A phenylalanine on a strand of adenosylcobinamide kinase from Oscillospiraceae marks the site considered here, a surface it shares with a helical tyrosine and loops carrying both acidic and basic side chains. All structures and binding outcomes that follow are computed predictions, and none has been tested experimentally.

The target sequence is: MNKMASITLVTGGAASGKSRWAISYFRTCDNVLYMNTSPEMPEETLHRLEYSTKENEVEWEIVNDVKDPVPLIKDHKFFILDDLGSYVASLMREKAADINNITKEEYETIRSEAVNKVIECMDKVVEINGALVIITLEPGFSVMPLSSEQTSFRDILGAVNQRIANTAQEVYLSVSGIQFRIK

The starting design, a 72-residue minibinder, is: SSEESRRRYRLLMFAVNEIMEYFEKNGEPSEGEKRELEEIEAQIQSENLSEEELDKIMKKLRKRLRAIRKSR

Modelled complex:
Amino acid sequence: MNKMASITLVTGGAASGKSRWAISYFRTCDNVLYMNTSPEMPEETLHRLEYSTKENEVEWEIVNDVKDPVPLIKDHKFFILDDLGSYVASLMREKAADINNITKEEYETIRSEAVNKVIECMDKVVEINGALVIITLEPGFSVMPLSSEQTSFRDILGAVNQRIANTAQEVYLSVSGIQFRIK
Amino acid sequence: SSEESRRRYRLLMFAVNEIMEYFEKNGEPSEGEKRELEEIEAQIQSENLSEEELDKIMKKLRKRLRAIRKSR
């Protein structure tokens, strides 16, 4: 058996069960690195993680407010990246001069950097024969009017999602707590 | 389910591979260690294990991996 790696993307609407599924994916594994791209992990997600690790008698590592996941791909074999939505939102805040009027050049810079960084993470996980679950948001599930910022976010994240889904080995759609494989 | 079972077997093989990578870098296992790993690998590849047997194998592999990680 040669190289063995697993790159999985799970997408879906808010509160569709994506994080619960990702935690369950690795529930019996020790030394999983949970890379949270928000300043703090949501209380519900942290509660689920703590319950799962206690029940299964394993220990995981959590890193919050991850701005660049690439240097974190070391000293572990199993990774969760939660999530691309908060990651793209953070890049927009960093790179745009006016987040309510993102230029075409800024759009391409943000999209390209997000894609390149996530692909670099995927490549590093493959190099070490590890497993990575990437969580993302499906932004087109909104029915509300969008501000200029929200429109830019939707468009950029959608483009990033398409590139990452094309590269991942498996893709799952999460709807109302049920996941099914779409790739 | 069939999907969950395949995922459990895959994760067990990831654990076996991590142990094998350690021996590639740090020298051959003892004869007893080699035989045990080969038996575990064959059991995983048979894909004919009860839930209790899967749990037992994963616990064995985690114990080995914790020891390996400490030696680094």
């Amino acid at each position: 058996m040669n190289k063995m790696a697993s790159i999985t993307l799970v997408t879906g609407g808010a509160a569709s069960g994506k994080s619960r599924w990702a935690i369950s994916y690795f529930r019996t594994c020790d030394n999983v690195l949970y890379m949270n791209t928000s300043p703090e992990m949501p209380e519900e997600t942290l509660h689920r993680l703590e319950y799962s690790t206690k029940e299964n008698e394993v220990e995981w590592e959590i890193v919050n407010d991850v701005k660049d996941p690439v240097p974190l791909i070391k000293d572990h074999k199993f990774f969760i990246l939660d999530d691309l939505g908060s990651y793209v939102a953070s890049l927009m805040r960093e790179k745009a001069a006016d987040i309510n009027n993102i230029t075409k050049e800024e759009y391409e810079t943000i999209r390209s950097e997000a894609v390149n960084k996530v692909i670099e993470c995927m490549d590093k996980v493959v190099e070490i024969n590890g497993a990575l679950v990437i969580i993302t948001l499906e932004p087109g599930f909104s029915v509300m009017p969008l501000s200029s910022e929200q429109t830019s976010f939707r468009d950029i994240l959608g483009a990033v999602n398409q590139r990452i889904a094309n590269t991942a080995q498996e893709v799952y759609l999460s709807v109302s707590g049920i996941q099914f494989r779409i790739k | 389910s069939s999907e969950e079972s395949r995922r459990r077997y895959r994760l067990l093989m990831f654990a076996v591979n991590e142990i094998m990578e350690y021996f590639e870098k740090n020298g051959e296992p003892s004869e007893g260690e080699k035989r045990e790993l080969e038996e575990i690998e064959a059991q995983i590849q048979s894909e004919n294990l009860s839930e209790e047997e899967l749990d037992k194998i994963m616990k064995k592999l985690r114990k080995r991996l914790r020891a390996i990680r400490k030696s680094r």

On the binder's first helix, Leu11 lies against target Tyr25, Phe26 and Cys29, while Phe14 meets target Phe78 and its neighbours. Arginines on the third helix reach the target loops around Asp30 and Val58. Each step introduces mutations into the best design so far, initially this starting binder.

The first step, Arg10Val + Arg62His, lowers predicted affinity. Binder Arg10 originally hydrogen-bonds to target Tyr25 and pairs with Glu170, while binder Arg62 bonds to the backbone of target Thr28. The mutant cannot be placed reliably, and the loss cannot be assigned to either mutation.

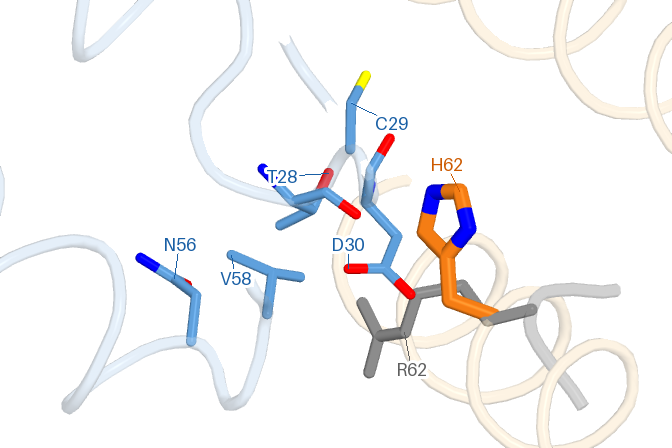
Binder Arg62His is shown with the old side chain gray, the new one orange, and target residues including Thr28, Asp30 and Val58 blue. Dashes in these pictures mark polar contacts in a single prediction; only those that persist from model to model count as bonds in the text.

With Arg7Met + Arg66Ala, predicted affinity is about the same, and the pair is not kept. The binder shifts, and Met7 touches target Trp21 and Ser24 as well as Tyr25, while Ala66 gives up the salt bridge to target Asp30 and the bond to the Glu57 backbone. Gains and losses may cancel.

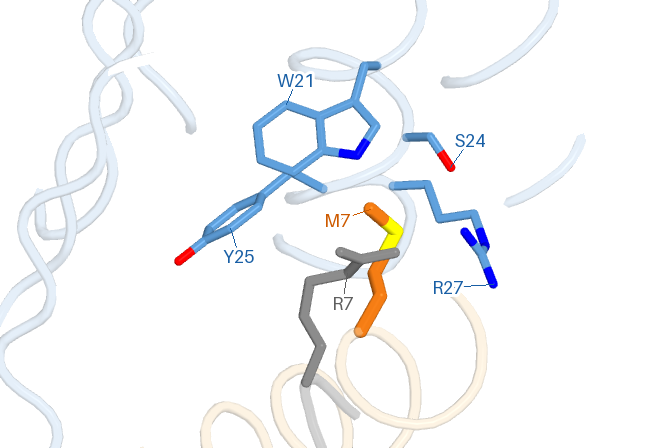
Binder Arg7Met appears with target Trp21, Ser24 and Tyr25.

Glu3Arg + Phe14Tyr gives much lower predicted affinity. No dependable binding mode remains to show what becomes of Glu3's hydrogen bond to target Tyr172, or of Phe14's packing. The charge reversal and the added hydroxyl could both contribute.

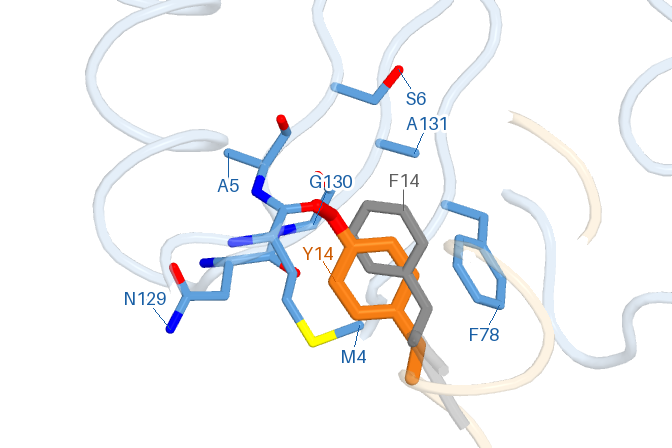
Binder Phe14Tyr is drawn with target Met4, Phe78 and Gly130.

After Arg62His + Arg69Lys, predicted affinity is essentially unchanged, so the starting design stands. Binder His62 rests against target Asp30 in place of Thr28 and Val58, and Lys69 loses contact with target Asn31. New interactions elsewhere, including a salt bridge from binder Asp55 to target Arg27, may compensate.

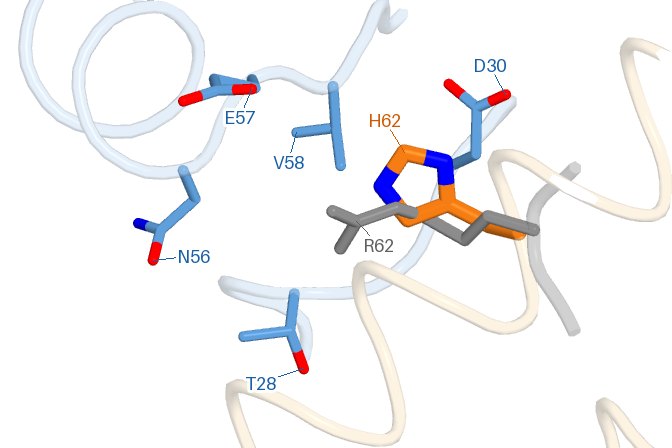
Binder Arg62His appears with target Thr28, Asp30 and Val58.

Phe14Tyr alone lowers predicted affinity. The ring keeps most of its packing and adds hydrogen bonds to the backbone of target Met4, Ser6 and Gly130, but binder Glu3 loses its bond to target Tyr172. Burying a hydroxyl means stripping away its water, a cost the new bonds may not repay.

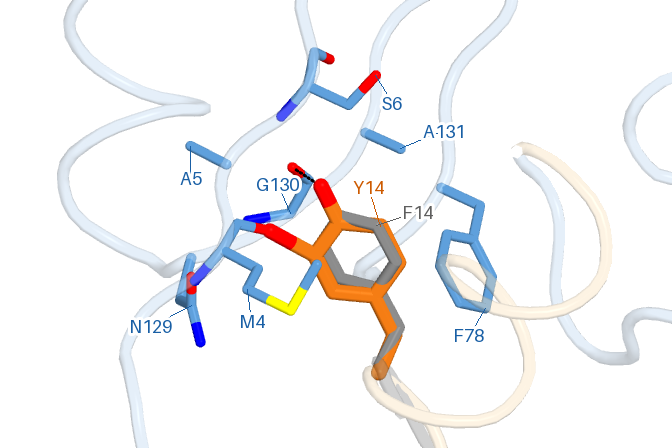
Binder Phe14Tyr is shown with target Met4, Ser6, Phe78 and Gly130.

For Arg7Lys, predicted affinity is lower. The lysine preserves the packing against target Tyr25 and adds packing and a hydrogen bond with target Tyr172, so the contacts do not explain the decline.

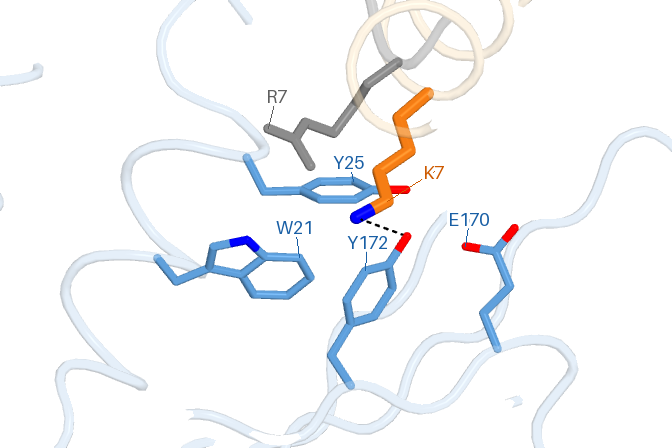
Binder Arg7Lys appears with target Tyr25 and Tyr172.

Glu4Asp + Glu21Asn leads to lower predicted affinity, and the binder's placement becomes uncertain. Beforehand, Glu4 pairs with target Arg27, and Glu21 with target Lys77 while also hydrogen-bonding to Asn129. A neutral asparagine cannot form that salt bridge, a plausible cause that this step does not isolate.

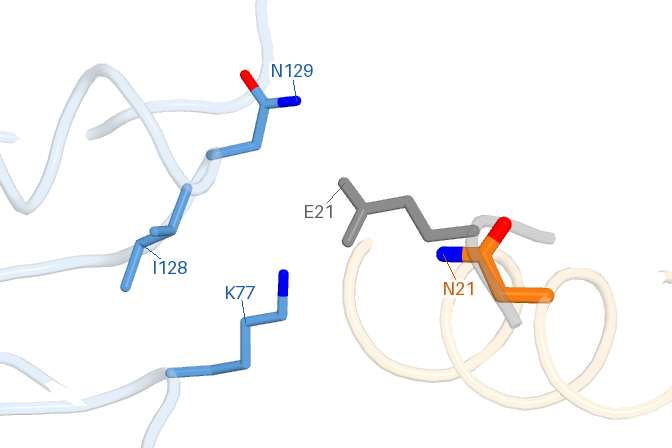
Binder Glu21Asn is drawn with target Lys77, Ile128 and Asn129.

Arg62Ile leaves predicted affinity about level and is not adopted. The isoleucine trades the bond to the target's Thr28 backbone for packing against Asp30, and binder Arg7 and Arg8 gain contacts as Glu18 and Arg69 lose theirs. Arginine therefore seems dispensable at position 62.

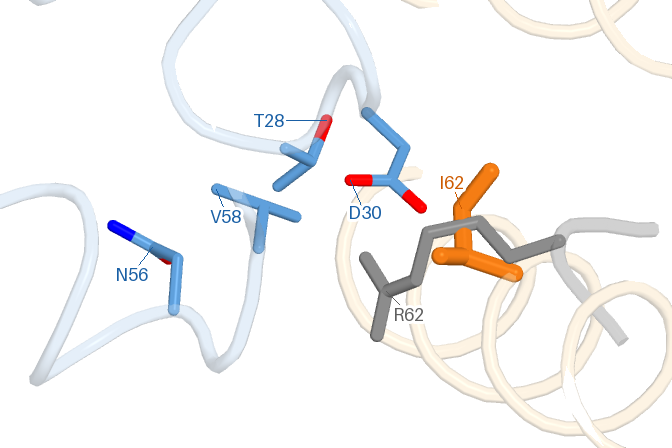
Binder Arg62Ile appears with target Thr28, Asp30 and Val58.

With Arg62Asp, predicted affinity is far lower, and no trustworthy complex emerges. Because isoleucine gives up the same arginine contacts without penalty, the likely cause is repulsion between the new carboxylate and target Asp30.

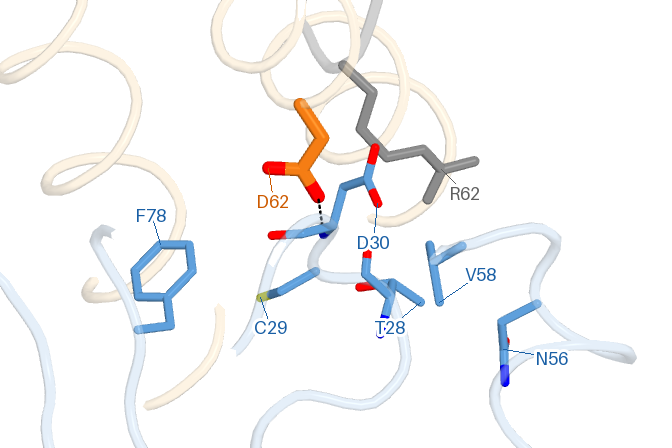
Binder Arg62Asp is shown with target Thr28, Cys29 and Asp30.

Arg6His + Arg66Ser lowers predicted affinity. The pair removes a positive charge near target Arg181, which ought to help, along with the arginine that bridges to target Asp30. The mutant's position is unresolved, leaving each mutation's share unknown.

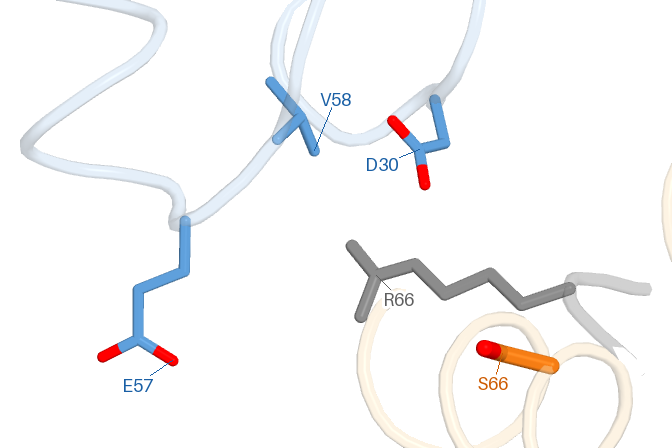
Binder Arg66Ser appears with target Asp30, Glu57 and Val58.

Arg10Met gives much higher predicted affinity and becomes the best design so far. The hydrogen bond to target Tyr25 and salt bridge to Glu170 give way to packing against target Ser6 and Tyr25. A flexible, nonpolar chain probably fits here without the cost of partly burying a charge. The valine tried earlier may be too short or too branched, although it was never tested alone.

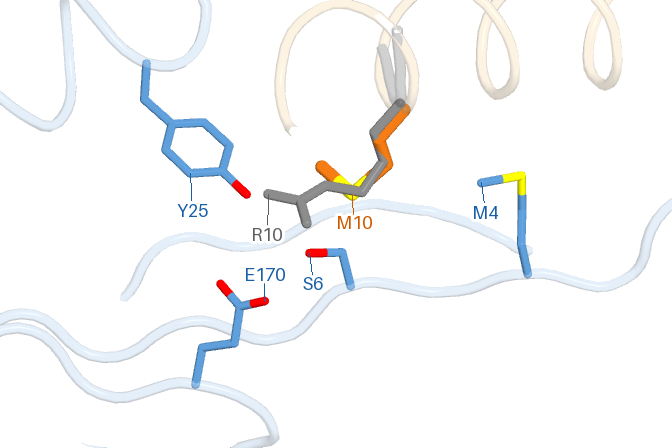
Binder Arg10Met is drawn with target Met4, Ser6, Tyr25 and Glu170.

On this background, Arg6Lys + Leu54Gln sharply lowers predicted affinity. Binder Arg6 now forms a salt bridge with target Glu170, which Lys6 does not maintain. Binder position 54 has no stable target contact in either form, so any effect of glutamine there may come through the binder's own fold.

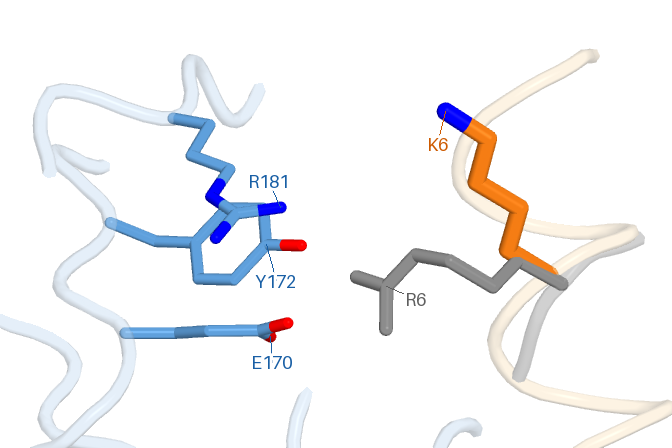
Binder Arg6Lys appears with target Glu170, Tyr172 and Arg181.

For Glu4Asp + Lys60Ile, predicted affinity is higher, and both mutations join Met10 in the best design so far. Binder Asp4 retains the salt bridge to target Arg27, and position 60 makes no lasting contact before or after, so the contacts leave the gain unexplained. The result does point to Glu21Asn as the likelier liability in the earlier pair.

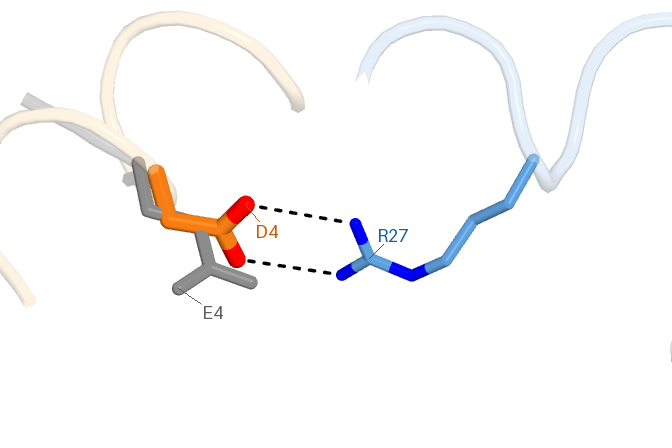
Binder Glu4Asp is shown with target Arg27.

Phe14Asn makes predicted affinity much lower. Where the ring spans target Met4 to Ser6, Phe78 and Asn129 to Ala131, asparagine reaches only Phe78, and binder Glu21 loses its bond to target Asn129. A small polar amide seems poorly suited to this patch.

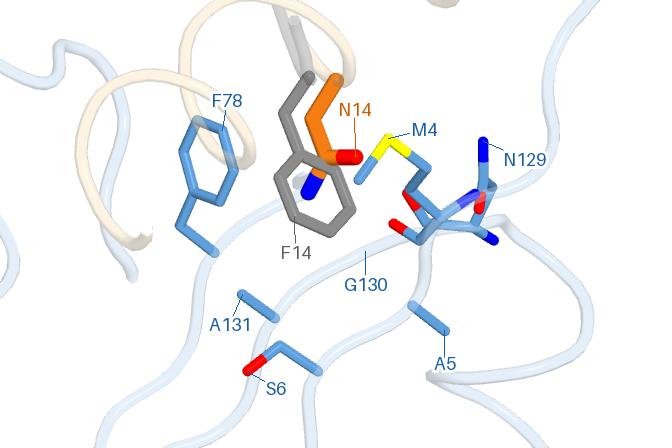
Binder Phe14Asn appears with target Met4, Phe78 and Asn129.

Met20Leu has no appreciable effect on predicted affinity, and methionine stays. Binder Met20 lies against target Met1, which leucine only grazes, suggesting that this contact at the chain's end contributes little.

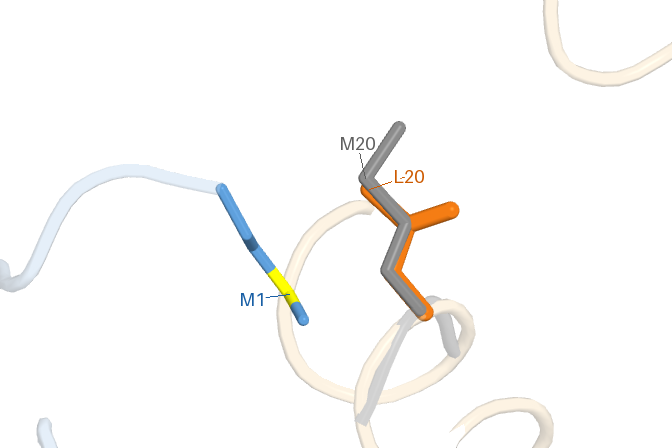
Binder Met20Leu is drawn with target Met1.

With Phe14Ala, predicted affinity is far lower. The methyl group touches only target Phe78, and the bond from binder Glu21 to target Asn129 again disappears. Nonpolar character is apparently insufficient without bulk.

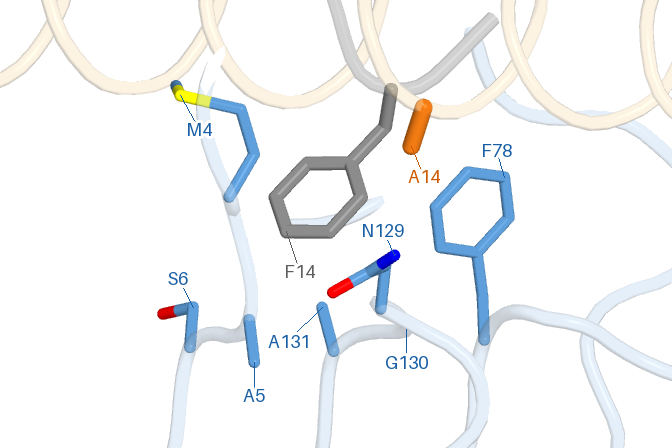
Binder Phe14Ala appears with target Met4, Phe78 and Asn129.

Phe14Ile + Arg62Asn yields higher predicted affinity, and both are kept. Binder Ile14 covers less than the ring did but retains target Met4, Phe78 and Gly130 and adds Lys77, while binder Met10 moves from target Tyr25 to Met4. Binder Asn62 keeps the hydrogen bond to the target's Thr28 backbone and adds one to that of Asp30, presumably without aspartate's repulsion. Neither mutation is tested alone, so the gain belongs to the pair.

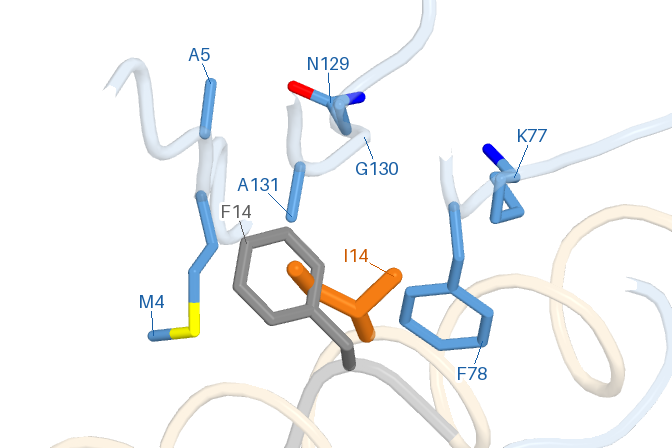
Binder Phe14Ile is shown with target Met4, Lys77, Phe78 and Gly130.

The best design overall carries Glu4Asp + Arg10Met + Phe14Ile + Lys60Ile + Arg62Asn. Its interface is confidently modelled, and its predicted affinity is much higher than that of the start.

Its sequence is: SSEDSRRRYMLLMIAVNEIMEYFEKNGEPSEGEKRELEEIEAQIQSENLSEEELDKIMKILNKRLRAIRKSR

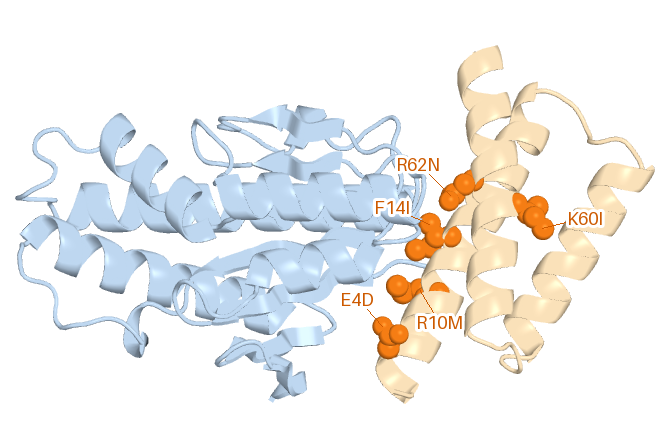
The final complex shows the target in pale blue, the binder in pale orange, and side chains that differ from the start as orange spheres.

Against this target, the predictions favor a first helix with a nonpolar face, formed by binder Met10, Leu11, Met13 and Ile14, laid across target Met4, Ser6, Tyr25 and Phe78. Methionine at binder position 10 is the one improvement shown in isolation. Position 14 calls for a substantial hydrophobic side chain, phenylalanine or, alongside Asn62, isoleucine, whereas alanine, asparagine and tyrosine all lower predicted affinity.

Around that face, the favored design keeps acids at binder positions 4 and 21, opposite target Arg27 and Lys77, and arginine in preference to lysine at position 7. Keeping binder Arg6 also looks prudent, although it is only ever changed in pairs. On the third helix, Arg66 and Arg69 complement target Asp30 but appear replaceable in some combinations. Binder position 62 accepts varied side chains, including an amide that bonds to the target's loop backbone, but the predictions argue strongly against a negative charge there.